# Reading a minibinder's interface with RelE

The target is the addiction module toxin RelE from Betaproteobacteria.

Target sequence: MTTSESTPSQRGPYGLLFLPQAWDEWRALDGSIRKALKSLLIKRLVHPHAPGSALKDELAGLYKIKLLRHGIRLTYRVDDGVLVVIVFCVGKREGALAYRITLVRLKQAKAAGNGLALKSASA

Starting binder: QLSEKEGFRILRDFFATNGLSESMAKSALALSGNKTEVVEFYVDIALRARRLAESGGKEESEASLEQ

Backbone model:
Amino acid sequence: MTTSESTPSQRGPYGLLFLPQAWDEWRALDGSIRKALKSLLIKRLVHPHAPGSALKDELAGLYKIKLLRHGIRLTYRVDDGVLVVIVFCVGKREGALAYRITLVRLKQAKAAGNGLALKSASA
Amino acid sequence: QLSEKEGFRILRDFFATNGLSESMAKSALALSGNKTEVVEFYVDIALRARRLAESGGKEESEASLEQ
């Protein structure tokens, strides 16, 4: 293994948070799907900046996880300042729809002036 | 459902271990809706991620992941 010098990304795994709408979507998943996706999320928290999962265009800076057998897509944002991964969207849906929903939620979080998108923005 | 005080304390202590501020813990609690299952889930996930990092990427519990 080629060891790089220690880097900022070695601070330990990131914490995981959900937007309220994403939590509702998570709860609605079938239990076996949720278990599989939980395992993938746990792995991603160790190194959440996964170049092969990066989203593009207006979603630059966000990432995806896919459970291809089940058609499940999950999108998340990484906040390196506070070491958290925030799930924006998760569910059984087409990729384009998942990304469109994610974009709406991202714009809502930005409009609220919330840099972390953590405000429970429930009106 | 956890009391707000208990949920906040759990998240604060855990998030402090990961370098998160107290205001961040309040935001995380608010996102949880003060629900026990959400707080416990956040803690459980973070603990498992830490164990995974320590083990070099192997899960301690044996189920193969579906992919």

All structures and binding effects here are computed, and none has been tested experimentally.

## The flanks and helix 2

The first mutant is L20→M/L65→F, in binder loops where L20 rests on target V82 and V84, and L65 on target K43. Carrying both mutations, the binder is predicted to bind about as well as the start. The pose shifts and neither new side chain finds a steady partner, suggesting that those leucine contacts contribute little. The start remains the working design.

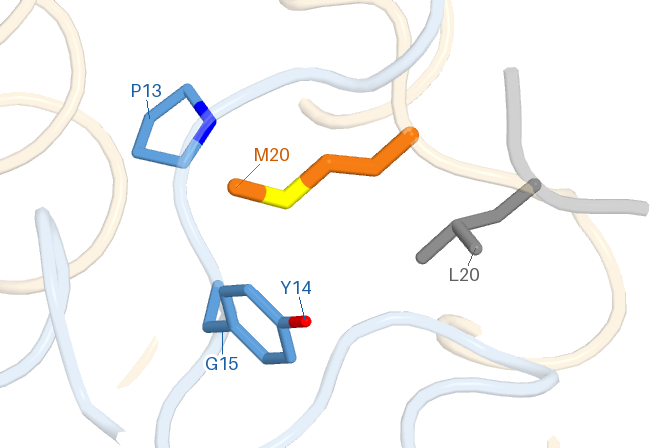
L20→M near target P13, Y14 and G15, with the old binder overlaid on the new pose, the old side chain gray, the new orange and target residues blue. In every panel, a dashed line is a polar contact in that particular model; the description keeps to bonds found in a majority of the models.

L52→W enlarges a helix 3 residue lying against target I42, K43 and V46. The computed verdict is essentially unchanged binding, so leucine stays. In a shifted pose, tryptophan keeps K43 and V46 but leaves I42, and its extra surface apparently buys nothing.

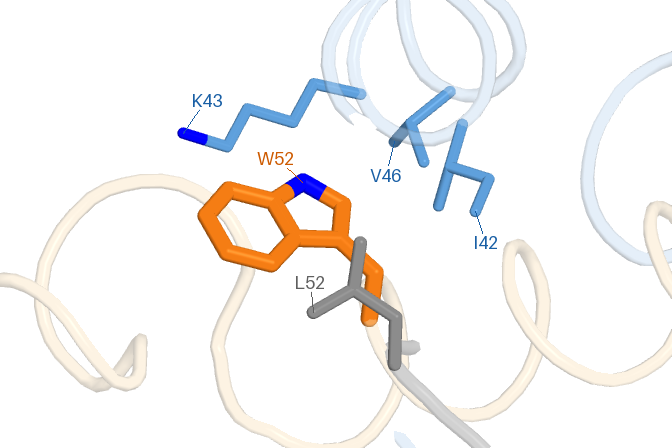
L52→W beside target I42, K43 and V46.

In helix 2, A28→Q replaces a methyl group touching target L17. The predicted outcome is an improvement, and this becomes the working design. Glutamine still meets L17 and hydrogen-bonds to the backbone of target F18, plausibly anchoring the helix to that strand. As the pose adjusts, binder L31 reaches target W23 and binder R48 hydrogen-bonds to target S39.

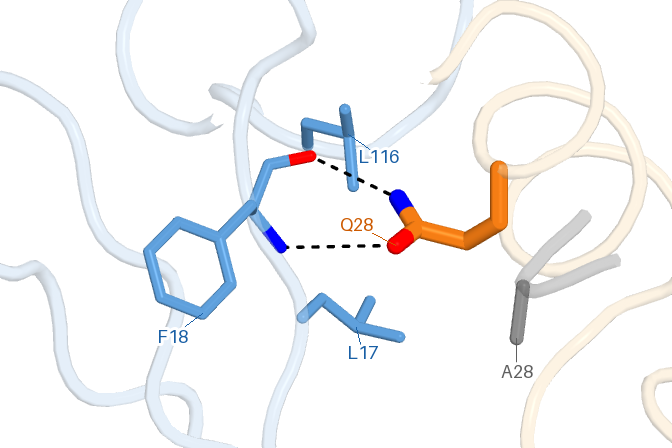
A28→Q with target L17, F18 and L116.

## Helix 3 and its surroundings

Y42→V removes a ring that covers target L16 and F18 and hydrogen-bonds to the F18 backbone. With valine, modelled binding is weaker than in the working design. Both residues stay in contact, but the bond goes, the pose moves and neighbouring packing is lost. The ring's bulk may help seat the binder.

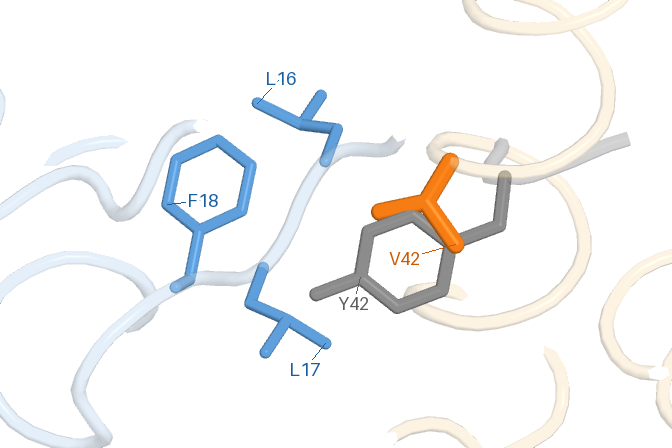
Y42→V against target L16, L17 and F18.

F41→Q alters a ring nestled among target L16, F18, W23, W26 and K38. The predicted verdict is greatly reduced binding. No reliable pose emerges, so there are no new contacts to read, but a polar amide is probably a poor match for this largely aromatic pocket.

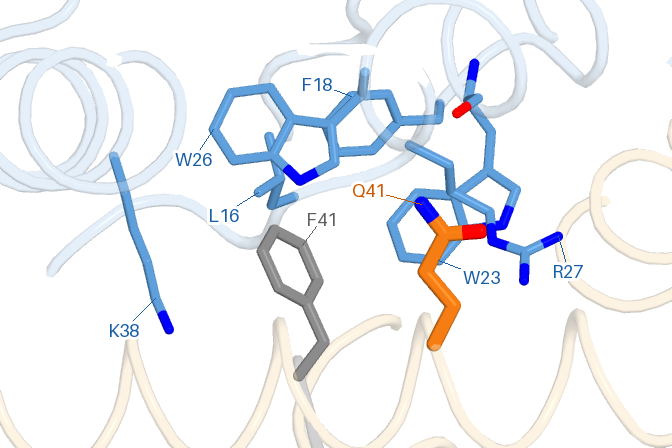
F41→Q overlaid on the earlier pose, among target L16, F18, W23, W26, R27 and K38.

Next comes N18→Q/G33→K, where binder N18 only grazes target V82 and G33 only grazes target R27. The computed outcome is a large improvement, and both mutations join the working design. Q18 just brushes target G15, K33 has no steady partner, and binder Y42 even loses its backbone hydrogen bond. The contacts do not explain the gain, and neither mutation can be credited alone.

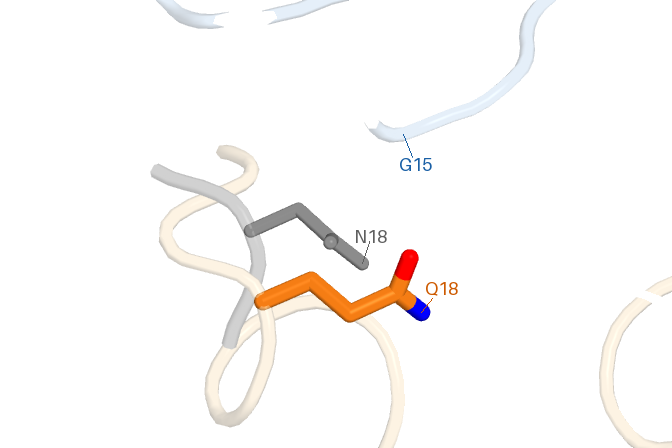
N18→Q near target G15.

F41→M puts a flexible chain in place of the ring held by target L16, F18, W23, W26 and K38. Carrying it, the binder is predicted to be impaired relative to the working design. Methionine reaches only the two tryptophans, which suggests that the pocket needs shape as well as hydrophobicity.

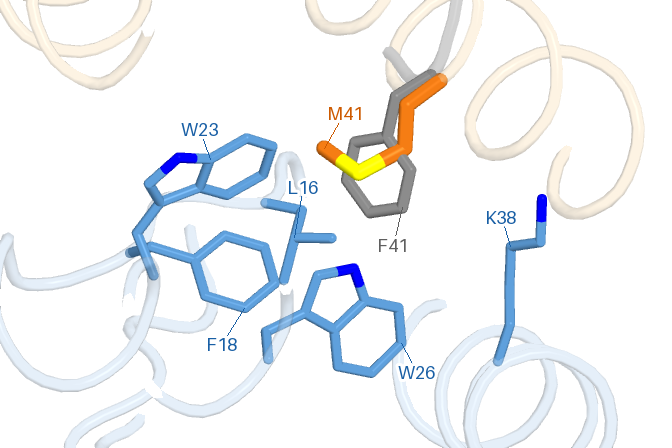
F41→M among target L16, F18, W23, W26 and K38.

S32→A/A49→R changes a loop serine that skims target W23 and R27 and an alanine tucked against target P13 and L45. The modelled verdict is reduced binding. A32 skims only W23, while R49 hydrogen-bonds to the backbone of target Y14 and lies along target I42 and L45. Binder L52 and A53 lose target V46, however, so arginine may be crowding this end of the helix.

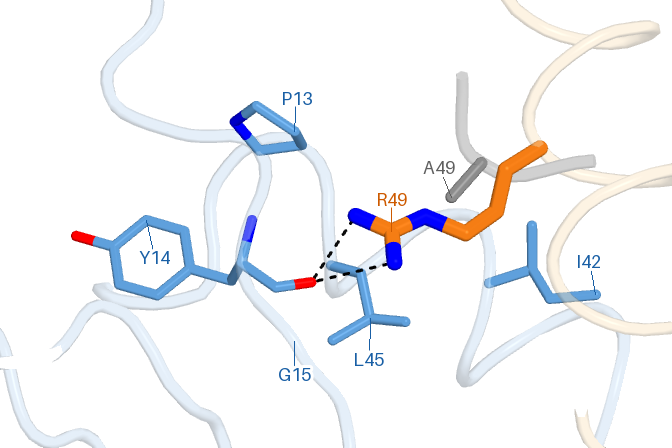
A49→R with target P13, Y14, G15, I42 and L45.

In I45→W/L65→S, the isoleucine sits among target L16, K38 and I42, while the leucine now has no stable contact. The predicted outcome is a steep decline. S65 stays free and W45 adds target L41 and L45, but binder A49 loses its packing and R48 its hydrogen bond. The indole may wedge its neighbours away from the target.

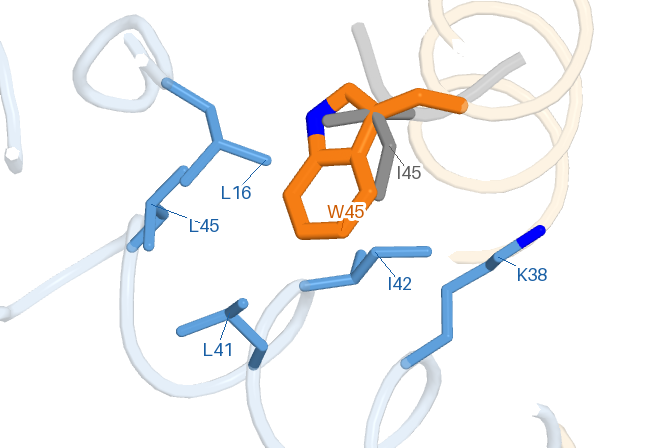
I45→W among target L16, K38, L41, I42 and L45.

I45→R brings charge to that same site between target L16, K38 and I42. With it, the binder is expected to bind far more weakly than the working design. Its pose is uncertain, but burying a long cation in a greasy patch beside a lysine is probably costly.

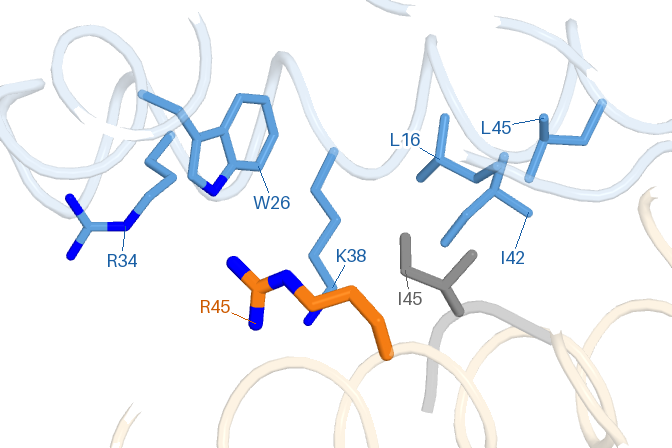
I45→R overlaid on the earlier pose, near target L16, W26, R34, K38, I42 and L45.

M24→A/F41→I trims a methionine touching target L17 and V82, along with the ring in the aromatic pocket. The computed verdict is sharply reduced binding. A24 touches target L118 instead, and I41 retains only target W23. An underfilled pocket would fit the other position 41 mutants, though losing methionine may contribute.

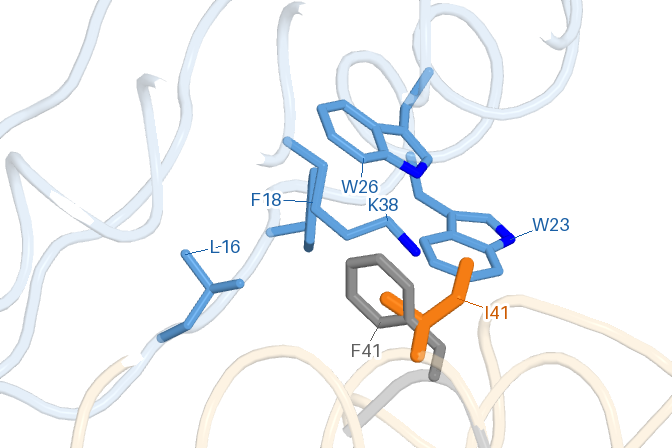
F41→I among target L16, F18, W23, W26 and K38.

I45→W/L52→W enlarges two binder residues, the first on target L16, K38 and I42, the second on target I42, K43 and V46. The predicted outcome is a decline. In a shifted pose both keep those partners, and W45 again adds target L41 and L45 while binder R48 and A49 lose contacts. Since L52→W alone was neutral earlier, suspicion falls on position 45.

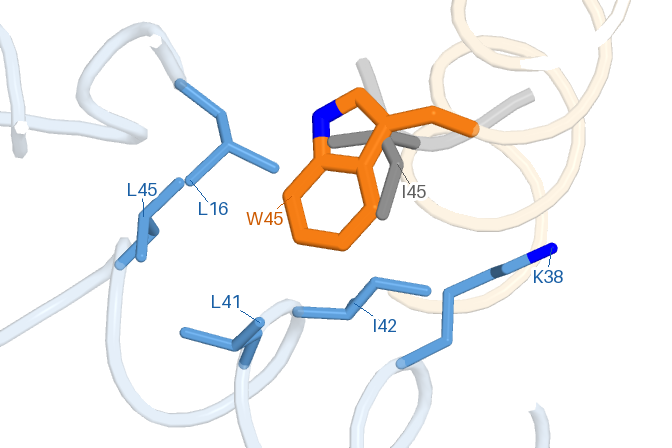
I45→W beside target L16, K38, L41, I42 and L45.

F41→D offers an acid in place of the ring contacting target L16, F18, W23, W26 and K38. Carrying it, the binder is severely impaired in predicted binding. Aspartate touches W23, hydrogen-bonds to W26 and forms salt bridges with target R27 and K38, but abandons L16 and F18. Those polar bonds probably cannot repay the lost packing and the cost of desolvating a charge.

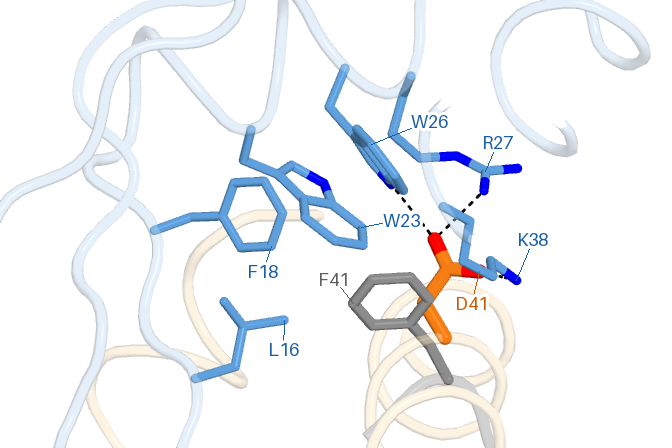
F41→D with target L16, F18, W23, W26, R27 and K38.

A46→G removes a helix 3 methyl group that has no lasting target contact. The computed verdict is improved binding, and the working design takes the glycine. It has no steady contact either, and glycine usually destabilizes helices, so the gain is unexplained.

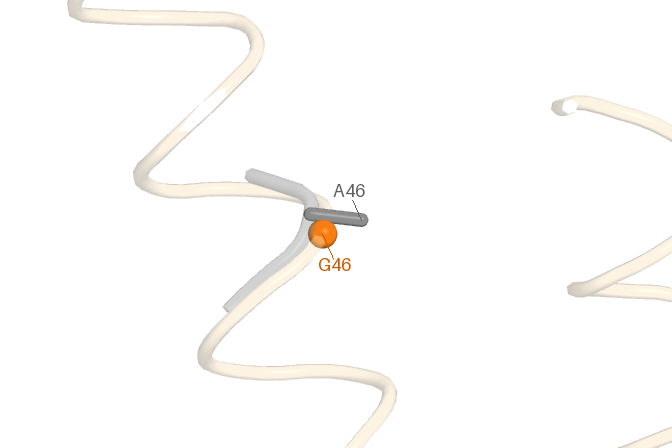
A46→G, with no target residue close enough to draw.

## The rim and the loops

L31→S/L52→E makes two leucines polar, L31 on target P20 and W23, and L52 on target I42, K43 and V46. The modelled outcome is a decline. S31 keeps only P20, while E52 gives up I42 and forms a salt bridge with K43. The ion pair seems not to compensate for lost hydrophobic cover at one or both sites.

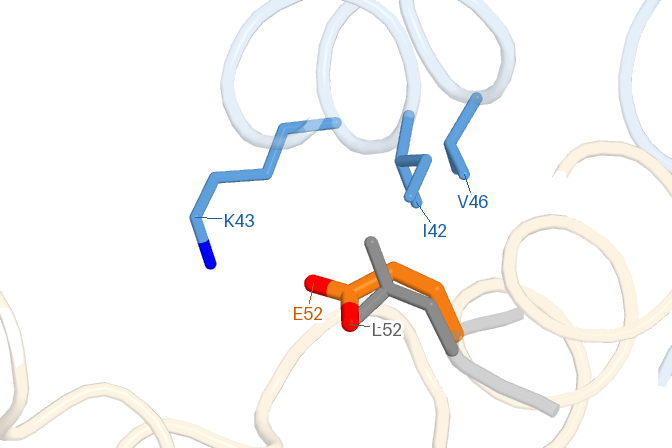
L52→E beside target I42, K43 and V46.

L20→Y/L31→R replaces one leucine now resting on target G15 and another on target P20 and W23. With this pair, predicted binding falls far below that of the working design. Y20 contacts target G15 and V84 and hydrogen-bonds to the target backbone at G15 and L83, but R31 loses W23 and binder F15 leaves target L17. The lost packing may outweigh the new bonds.

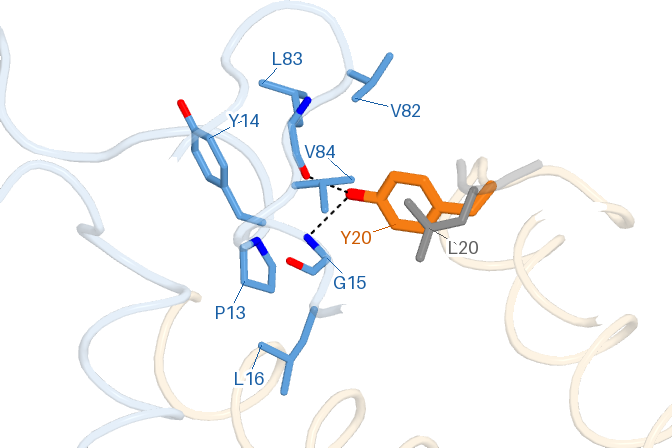
L20→Y near target G15, V82, L83 and V84.

L20→F/E62→S changes the leucine on target G15 and a glutamate salt-bridged to target K43. The predicted verdict is greatly reduced binding. F20 spreads over target G15, L17 and V84, while S62 has no steady partner and binder M24 loses target V82. The missing salt bridge, the bulkier ring or both could be responsible.

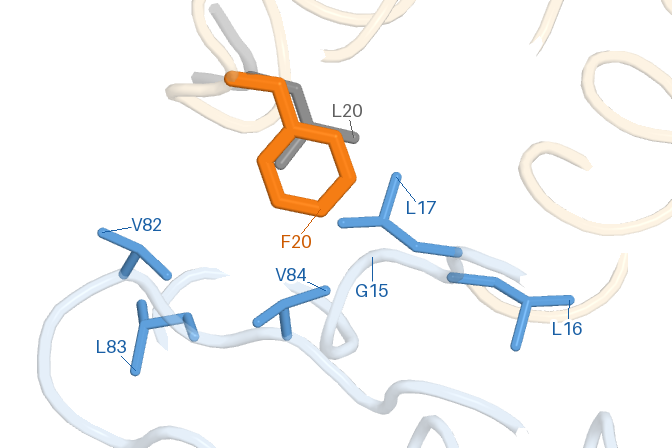
L20→F near target G15, L17, V82 and V84.

K58→S shortens a loop lysine with no persistent target contact. The computed outcome is no real change, and lysine stays. Serine is likewise unengaged, and although binder V38 slips off target W23, that seems to cost little.

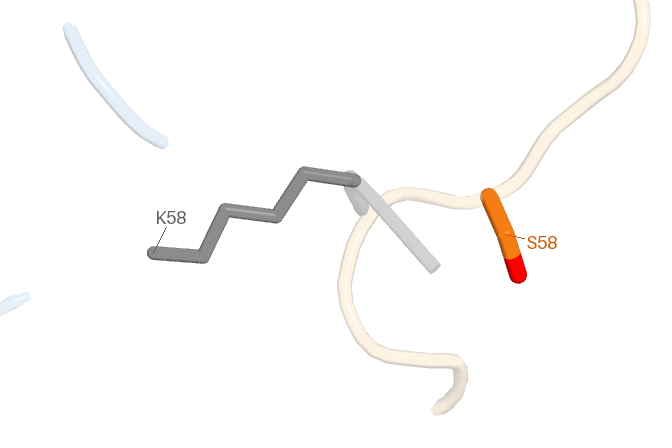
K58→S, with the old binder overlaid on the new pose and no target residue near enough to draw.

K58→L makes the same free lysine hydrophobic. Carrying it, the binder is predicted to roughly match the working design, which is retained. Leucine also finds no partner, consistent with a position outside the interface.

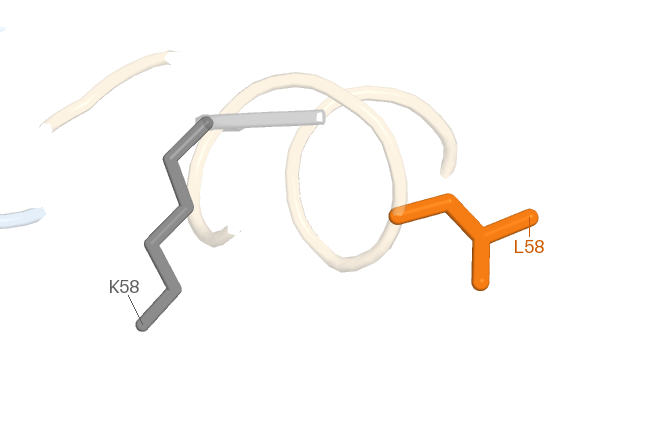
K58→L, with the old binder superposed on the new pose and no target residue within drawing range.

## The interface as a whole

The best design carries N18→Q/A28→Q/G33→K/A46→G and is predicted to bind far better than the start, with a confidently modelled interface.

Final binder: QLSEKEGFRILRDFFATQGLSESMAKSQLALSKNKTEVVEFYVDIGLRARRLAESGGKEESEASLEQ

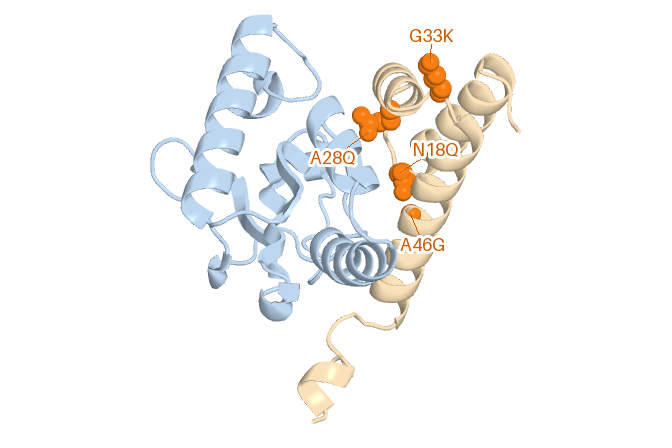
The final complex, with the target pale blue, the binder pale orange and side chains that differ from the start as orange spheres.

The predictions favor a closely fitted hydrophobic face on binder helix 3: phenylalanine at 41 for the pocket around target F18, W23 and W26, tyrosine at 42 over target L16, and isoleucine at 45 against target I42. Paired mutants more tentatively support a small residue at 49, leucines at 20 and 31, a hydrophobe at 52, and glutamate at 62 opposite target K43. On helix 2, glutamine at 28 is favored, reaching the backbone of target F18. The binder's Q18/K33 pair and G46 are favored too, for reasons the contacts do not reveal.

The same predictions argue against polar or aliphatic replacements at 41, valine at 42, tryptophan or arginine at 45 and, less certainly, aromatic rings at 20. On this surface, a new hydrogen bond or salt bridge looks worthwhile only when the central hydrophobic packing survives.